A minibinder for a putative nucleic acid-binding protein from Aurantimonadaceae

The starting design was an 81-residue minibinder that laid its first helix against a putative nucleic acid-binding protein from Aurantimonadaceae, with its second and third helices reaching a nearby target loop.

The target sequence was: MDGPTIYLDTNVLIALVEPVAPLTPNQRVFVEQIDAGALIAVTSEIALAECLVKPLTDAVAHTVRAYYALFASQSWLAVMSVSRAVLVEAAALRAAHRMALPDAIHVASARLAEASAFVTDDRRLPVPAVEKLGWSDMPVIR

The starting binder sequence was: MKFKEFNYKIGEIILDDAEELLKEDPDEAKEILANYFKHDNPDLIAEMPEEEVEEYLENPEKLLEFLREKNEEEKKELEKQ

Backbone model:
């Protein structure tokens, strides 16, 4: 079994594709751990739809192409389909918590992937049964 | 594909778009190149004379050429692995 699975929300992907600052030291360690196979990064196809809104709105063609490249078959980022199993789990999450459907799909995907952590800067998002980590204050993951 | 290989690929996509934009909207191309230079190359910038950094930021064609050369060096290093 490879290392632990780490779920990345949409804003983390945006920070990696459209950076506004250099990576912090701990963020650099994270991407090095991905390349070394020590961590497995996972997200959902729904993140593609979310990533594309702003560059399509602003007509920034190179950014649109970068997101297509990110979501293409890649060894470092696993992308989960939005399956019936994910949707059923998302419905259960919405029944138990006040969350929007896209958030529920992200959290359901992380739960079904058995992620060890869910990386987001959204302090209000409930992520039951998965450890929530911030991206901006990312720790070193063991 | 590793994250390093993906990052190189994004860089080439950005540089290709900026090169095309230099013909039609050089101010936008300059902004794209400046942002890429600053955010993807912080260690390099920290070691550069301030005058050299400013010359690149003011001269997008020169900056494009420089960034192409840096990306070719990255490609060669990736191919060694």
């Amino acid at each position: 079994m490879d290392g632990p699975t780490i779920y990345l929300d949409t804003n983390v992907l945006i920070a990696l594709v459209e950076p506004v600052a250099p990576l912090t030291p701990n963020q650099r360690v994270f991407v090095e751990q991905i390349d070394a196979g020590a961590l497995i990064a996972v997200t959902s196809e729904i993140a593609l739809a979310e990533c594309l809104v702003k560059p399509l709105t602003d007509a920034v063609a190179h950014t649109v192409r970068a997101y297509y490249a990110l979501f293409a078959s890649q060894s470092w980022l696993a992308v989960m389909s939005v399956s019936r199993a994910v949707l059923v789990e998302a419905a259960a999450l919405r029944a138990a918590h006040r969350m929007a459907l896209p958030d529920a799909i992200h959290v359901a995907s992380a739960r079904l992937a058995e992620a060890s952590a869910f990386v987001t800067d959204d302090r209000r998002l409930p992520v039951p049964a998965v450890e929530k980590l911030g991206w901006s204050d990312m720790p070193v993951i063991r | 594909m590793k994250f390093k290989e993906f990052n190189y690929k994004i860089g080439e996509i950005i540089l290709d778009d900026a090169e095309e934009l230099l013909k039609e909207d050089p101010d936008e191309a300059k902004e794209i190149l400046a942002n890429y230079f600053k955010h993807d190359n912080p260690d390099l910038i920290a070691e550069m004379p301030e005058e050299e950094v400013e010359e690149y930021l003011e001269n997008p064609e020169k900056l494009l050429e420089f960034l192409r050369e840096k990306n070719e060096e990255e490609k060669k290093e990736l191919e060694k692995q």

Nothing here was measured: the structures and all effects on binding came from a structure prediction model, and are presumably reasonable guesses.

The binder's N-terminal backbone made hydrogen bonds to the target's Trp76 and Asp35. Its Phe3 and Phe6 lay on a hydrophobic surface around that tryptophan, while Ile10, Ile13, Ile14 and Asp17 followed the target helix bearing His62, Arg65 and Ala66. Each variant was made from the best design so far, called the parent, and compared with it.

The first variant had phenylalanine in place of the binder's His39, and predicted affinity was about the same. From the second helix, histidine had hydrogen-bonded to the backbone of the target's Pro19 and Val20. Phenylalanine could not, but it lay along more of that loop, out to Pro22. Elsewhere, binder Asp43 gained a salt bridge to target Arg28, while binder Asp17 lost its bridge to target Arg65. Gains and losses may have cancelled, and the parent stayed.

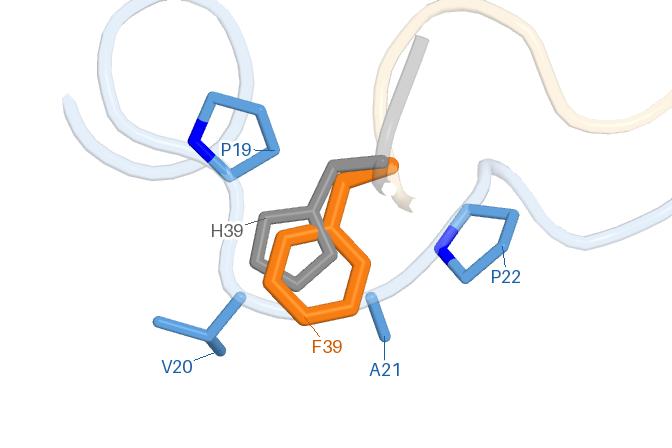
Phenylalanine (new, orange) in place of His39 (old, gray), beside the target's Pro19 to Pro22 (blue). Here and below, any dashes link polar atoms that lie close in one sampled model; the description keeps to bonds found in a majority of the models.

Arginine in place of the binder's Ile13 was predicted to destabilize the complex. Isoleucine had rested against the target's His62 and Arg65, and the variant could not be placed reliably. A positive charge so near Arg65 was a plausible cause.

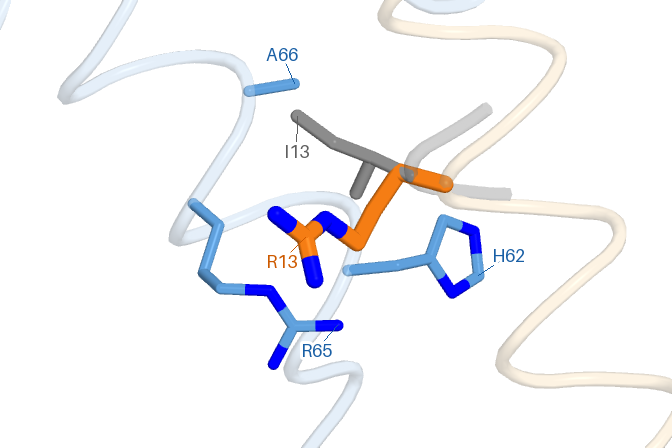
Arginine in place of Ile13, near the target's His62, Arg65 and Ala66.

With tryptophan in place of the binder's Phe3, predicted affinity hardly moved. The larger ring still touched the target's Val31 and Trp76, and the backbone bond to Asp35 survived, but contact with Leu16 went. The site apparently accepted a bigger aromatic without rewarding it, and the mutation was not kept.

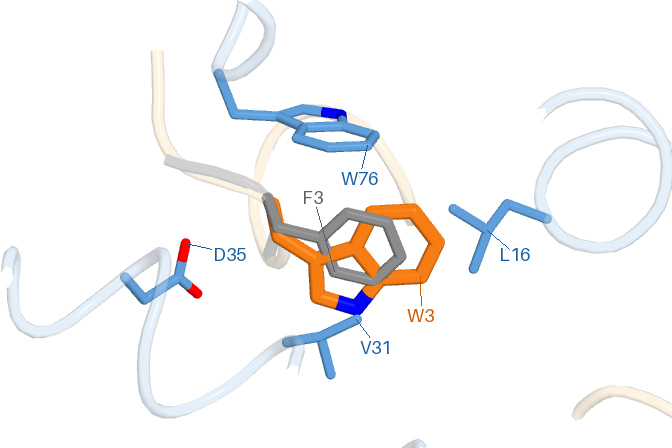
Tryptophan in place of Phe3, among the target's Leu16, Val31, Asp35 and Trp76.

Valine in place of the binder's Ile14 also left predicted affinity essentially unchanged. Though a carbon smaller, it still reached the target's His62. Hydrogen bonds from binder Asp17 to the His62 side chain and from binder His39 to target Val20 disappeared at little apparent cost. The parent was retained.

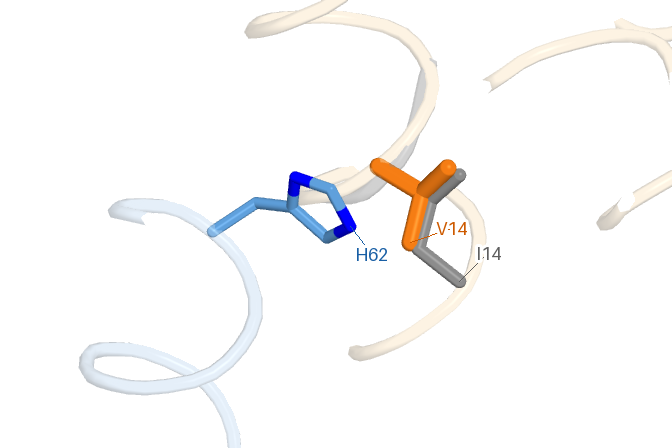
Valine in place of Ile14, next to the target's His62.

Methionine in place of the binder's Phe6 gave lower predicted affinity. The ring had sat against the target's Ala69, Leu70 and Trp76, and the new arrangement was uncertain. Methionine is hydrophobic too, but a flexible chain probably filled this space less well than a flat, rigid ring.

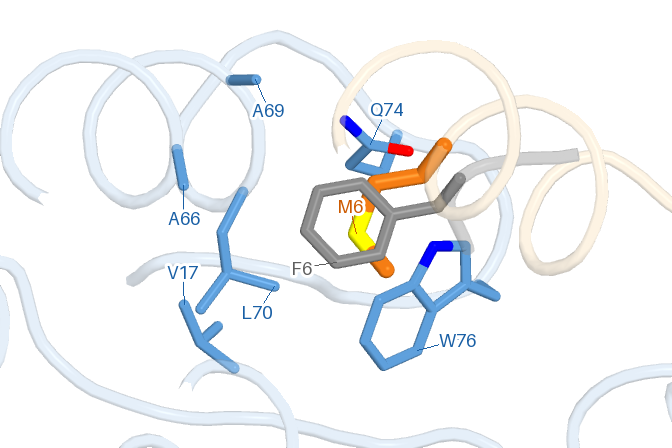
Methionine in place of Phe6, with the target's Ala69, Leu70 and Trp76.

The next variant combined tyrosine in place of Phe6, asparagine in place of Asp17 and glutamine in place of His39. Its predicted affinity was far lower, and no dependable binding geometry emerged. Tyrosine brought a hydroxyl to a hydrophobic patch, asparagine removed the charge that had paired with the target's Arg65, and glutamine altered the loop contact. Any of these could have contributed.

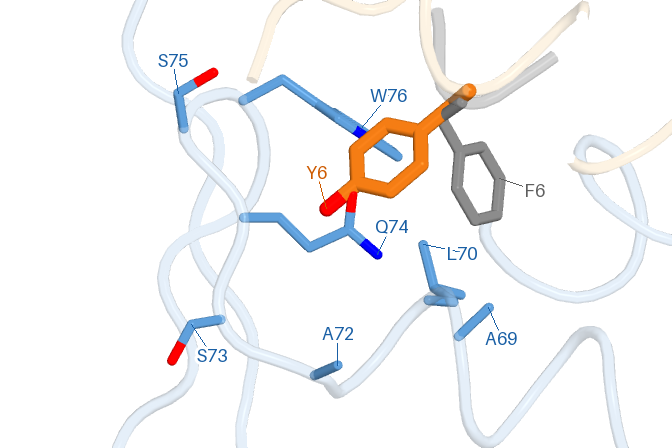
Tyrosine in place of Phe6, overlaid on the parent's pose, near the target's Ala69, Leu70 and Trp76.

Asparagine in place of Met1, isoleucine in place of Phe3 and serine in place of Pro42 were together predicted to destabilize the complex. On the target, the methionine had touched Gln74, the phenylalanine Leu16, Val31 and Trp76, and the proline Pro22. The new contacts were unclear, but each mutation reduced nonpolar surface, which may have loosened the fit.

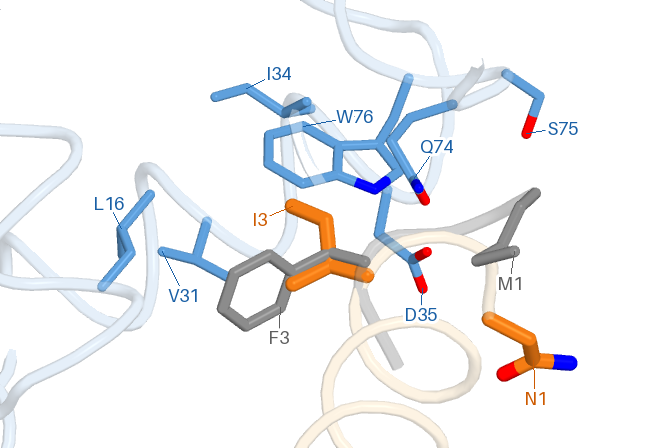
Isoleucine in place of Phe3 and asparagine in place of Met1, with the target's Leu16, Val31, Gln74 and Trp76.

Then came proline in place of Phe6, methionine in place of Ile32 and glutamate in place of Pro42, and predicted affinity was much lower. The original residues had met the target's Trp76 patch, His62 and Pro22, respectively, whereas the variant found no clear seat. Proline was a natural suspect, since it removed the ring and tends to break helices, but it was not tested alone.

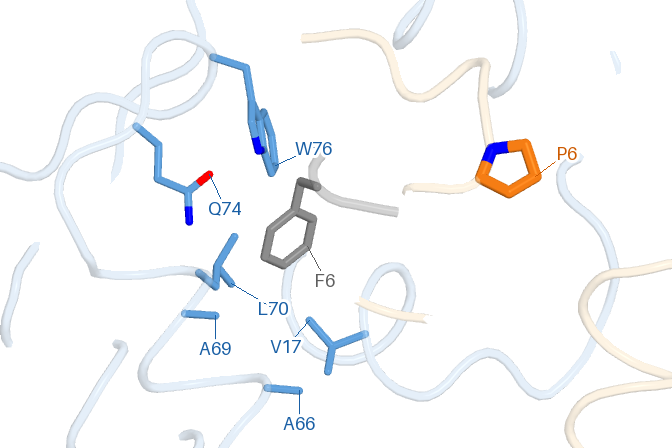
Proline in place of Phe6, superimposed on the parent's pose, facing the target's Ala69, Leu70 and Trp76.

A variant with arginine in place of Met1, tyrosine in place of Phe3 and histidine in place of Ile13 was predicted to destabilize the complex severely. Its position on the target was unresolved. Side chains that had touched the target's Gln74, Val31 and His62 all became more polar, perhaps making them costlier to bury.

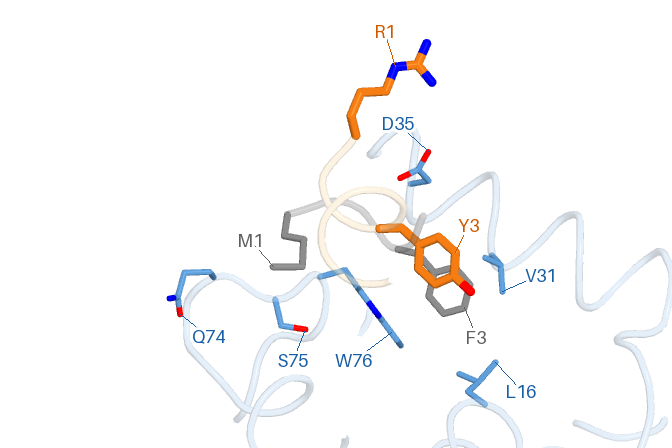
Tyrosine in place of Phe3 and arginine in place of Met1, near the target's Val31, Asp35, Gln74 and Trp76.

Tryptophan in place of the binder's Ile10 lowered predicted affinity. Isoleucine had faced the target's small Ala66, and the prediction offered no trustworthy placement for its replacement. The broad, rigid indole may have been too bulky for the gap between the helices.

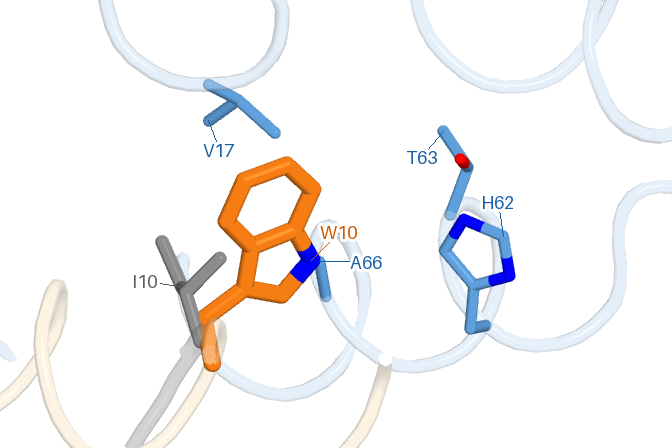
Tryptophan in place of Ile10, beside the target's Val17, His62 and Ala66.

With arginine in place of Lys2, tyrosine in place of Phe3 and leucine in place of Asp17, predicted affinity was far lower, and the binding mode was uncertain. Lysine had leaned on the target's Asp35, and leucine could not reproduce aspartate's polar bonds to the target's His62 and Arg65. Tyrosine at position 3 had again accompanied a large loss, though its own share could not be separated.

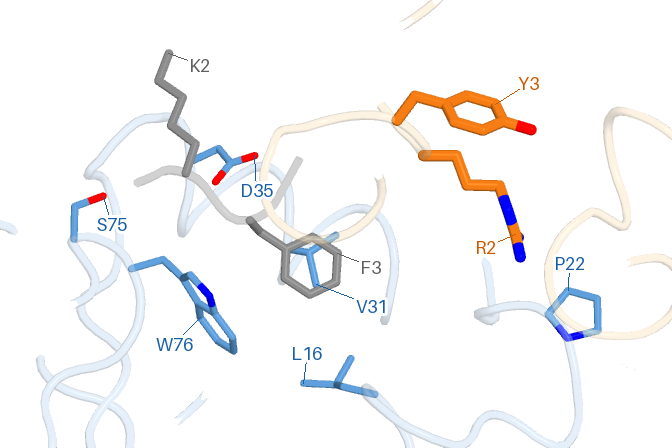
Tyrosine in place of Phe3 and arginine in place of Lys2, laid over the parent's pose, with the target's Val31, Asp35 and Trp76.

Leucine in place of the binder's Phe3, on its own, was predicted to destabilize the complex greatly. No well-defined fit replaced the ring's contacts with the target's Leu16, Val31 and Trp76. Since tryptophan had been tolerated, this site seemed to need the size or flat face of an aromatic, beyond simple hydrophobicity.

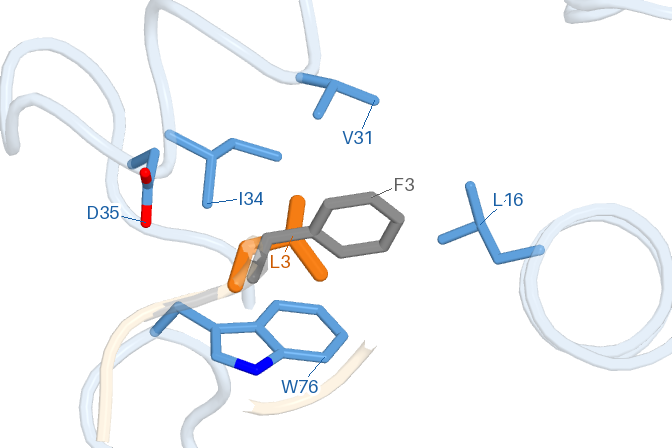
Leucine in place of Phe3, among the target's Leu16, Val31, Ile34 and Trp76.

Valine in place of the binder's Ile13 gave lower predicted affinity and left the pose in doubt. The shorter side chain presumably covered less of the target's His62 and Arg65. The same trimming had been harmless at position 14, so neighboring residues could differ in their need for bulk.

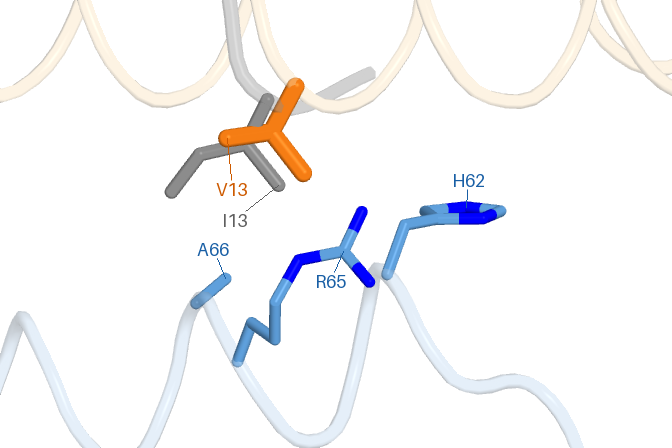
Valine in place of Ile13, opposite the target's His62, Arg65 and Ala66.

Phenylalanine in place of the binder's Ile13 gave far higher predicted affinity. The ring kept the contacts with the target's His62 and Arg65 and extended to Ala66. The salt bridge from binder Asp43 to target Arg28 also appeared, although it had brought no net gain in the first variant. Broader nonpolar coverage of the target helix was the likelier explanation, consistent with the losses for small valine and charged arginine. This variant became the parent.

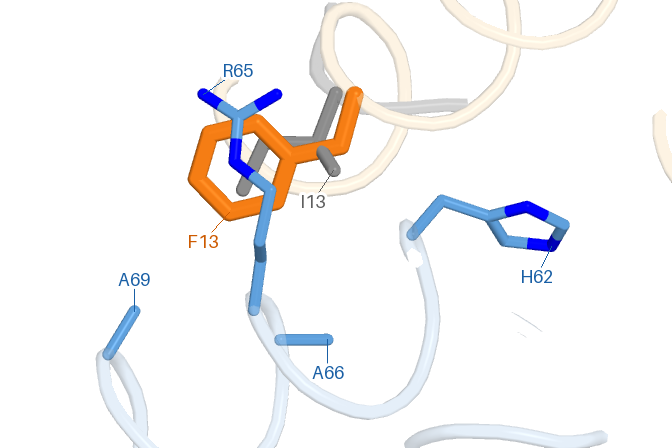
Phenylalanine in place of Ile13, with the target's His62, Arg65, Ala66 and Ala69.

On that background, tyrosine in place of His39 was predicted to stabilize the complex, and it was carried forward. Like histidine in this parent, tyrosine lay against the target's Pro19, Val20 and Ala21, but it gave up the hydrogen bonds to the loop's backbone. The contacts alone did not explain the gain. Nor was ring size clearly responsible, since phenylalanine had been neutral here in the starting design.

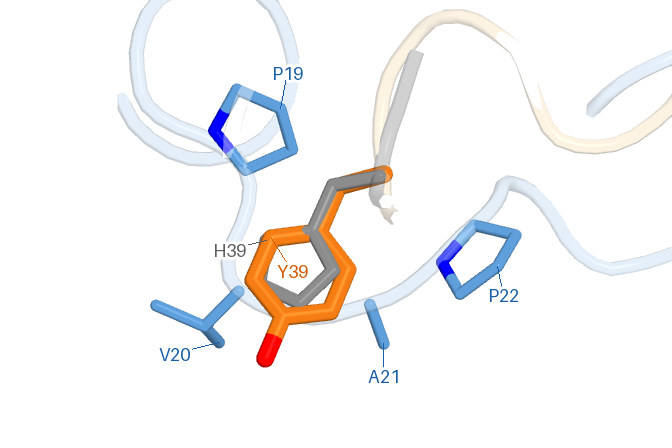
Tyrosine in place of His39, along the target's loop from Pro19 to Pro22.

Glutamate in place of Lys2, valine in place of Phe6 and glutamate in place of Asp43 made predicted affinity much lower, with no convincing placement of the binder. The first put a negative charge near the target's Asp35, the second removed a ring touching its Val17, Ala69, Leu70 and Trp76, and the third lengthened the partner of its Arg28. Repulsion, lost packing and a disturbed salt bridge were all possible causes.

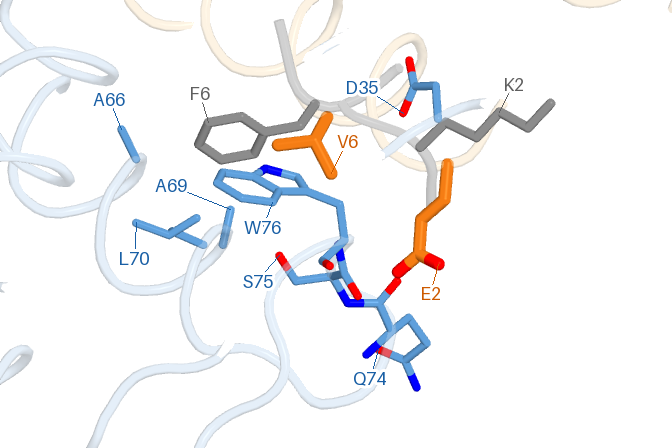
Valine in place of Phe6 and glutamate in place of Lys2, overlaid on the parent's pose, near the target's Asp35, Leu70 and Trp76.

Around the start of the binder's third helix, glutamate in place of Asp40, isoleucine in place of Pro42 and glutamate in place of Asp43 were predicted to destabilize the complex. Position 40 still only grazed the target's Pro19, and position 42 still met its Pro22. However, Glu43 did not keep the salt bridge to target Arg28, and binder Tyr39 lost contact with Pro19. Either loss may have mattered, and conserving the charge had not preserved the pairing.

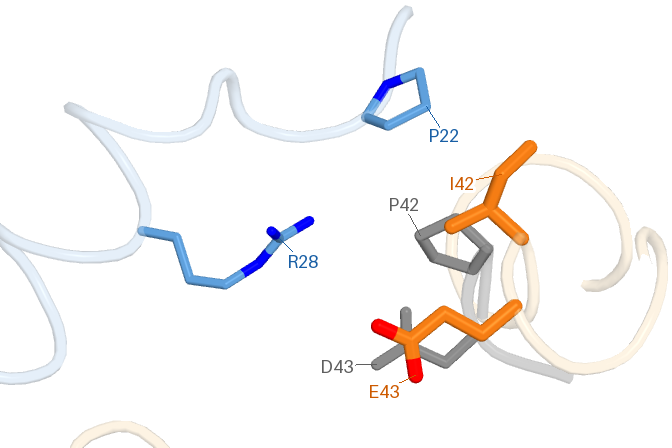
Isoleucine in place of Pro42 and glutamate in place of Asp43, with the target's Pro22 and Arg28.

Lysine in place of Ile10, phenylalanine in place of Asp17 and leucine in place of Ile45 gave higher predicted affinity, and all were kept. Where isoleucine had touched the target's Ala66, lysine lay against its Val17 and hydrogen-bonded to the backbone of Leu16 and Val17, a reach suited to a slender chain with an amine tip. Phe17 traded hydrogen bonds to target His62 for packing against Ala61 and His62. Position 45 made no lasting target contact before or after. Meanwhile, binder Phe6 picked up target Ala66, and binder Ile32 left His62. No single mutation could be given the credit.

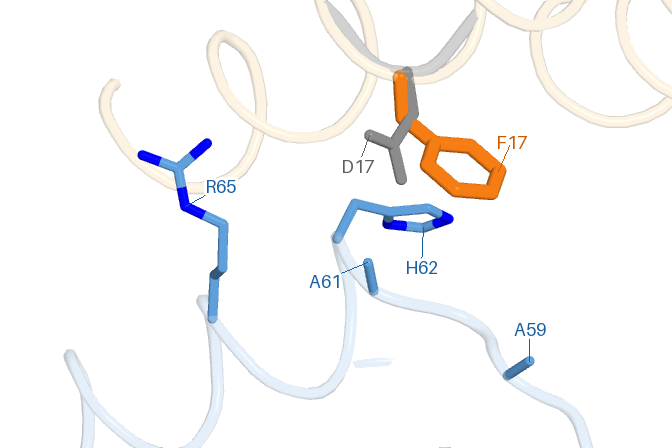
Phenylalanine in place of Asp17, beside the target's Ala59, Ala61, His62 and Arg65.

That variant was the best overall, carrying Lys10, Phe13, Phe17, Tyr39 and Leu45. Its interface was modelled with confidence, and its predicted affinity was far higher than the starting design's.

Its sequence was: MKFKEFNYKKGEFILDFAEELLKEDPDEAKEILANYFKYDNPDLLAEMPEEEVEEYLENPEKLLEFLREKNEEEKKELEKQ

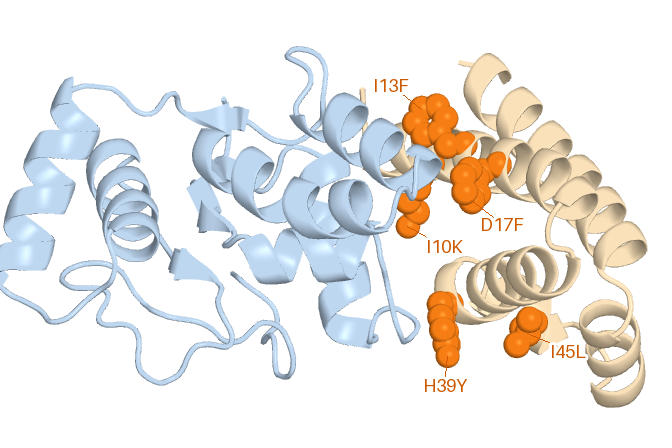
The whole final complex, with the target pale blue, the binder pale orange and the side chains that differ from the start as orange spheres.

For this target, the predictions favored a first helix with an aromatic face: phenylalanine or tryptophan at position 3 and phenylalanine at 6 around the target's Trp76, and phenylalanine at 13 across its His62, Arg65 and Ala66. Lysine at 10 and phenylalanine at 17 were favored in combination, alongside leucine at 45, while position 14 accepted isoleucine or valine. Beyond that helix, tyrosine at 39 suited the target's Pro19 loop, and aspartate at 43 paired with its Arg28. The predictions argued against nonaromatic residues at 3 or 6, a small or positively charged residue at 13, and tryptophan at 10. Tyrosine at 3 or 6 and glutamate at 43 also deserved caution, though they were seen only alongside other mutations.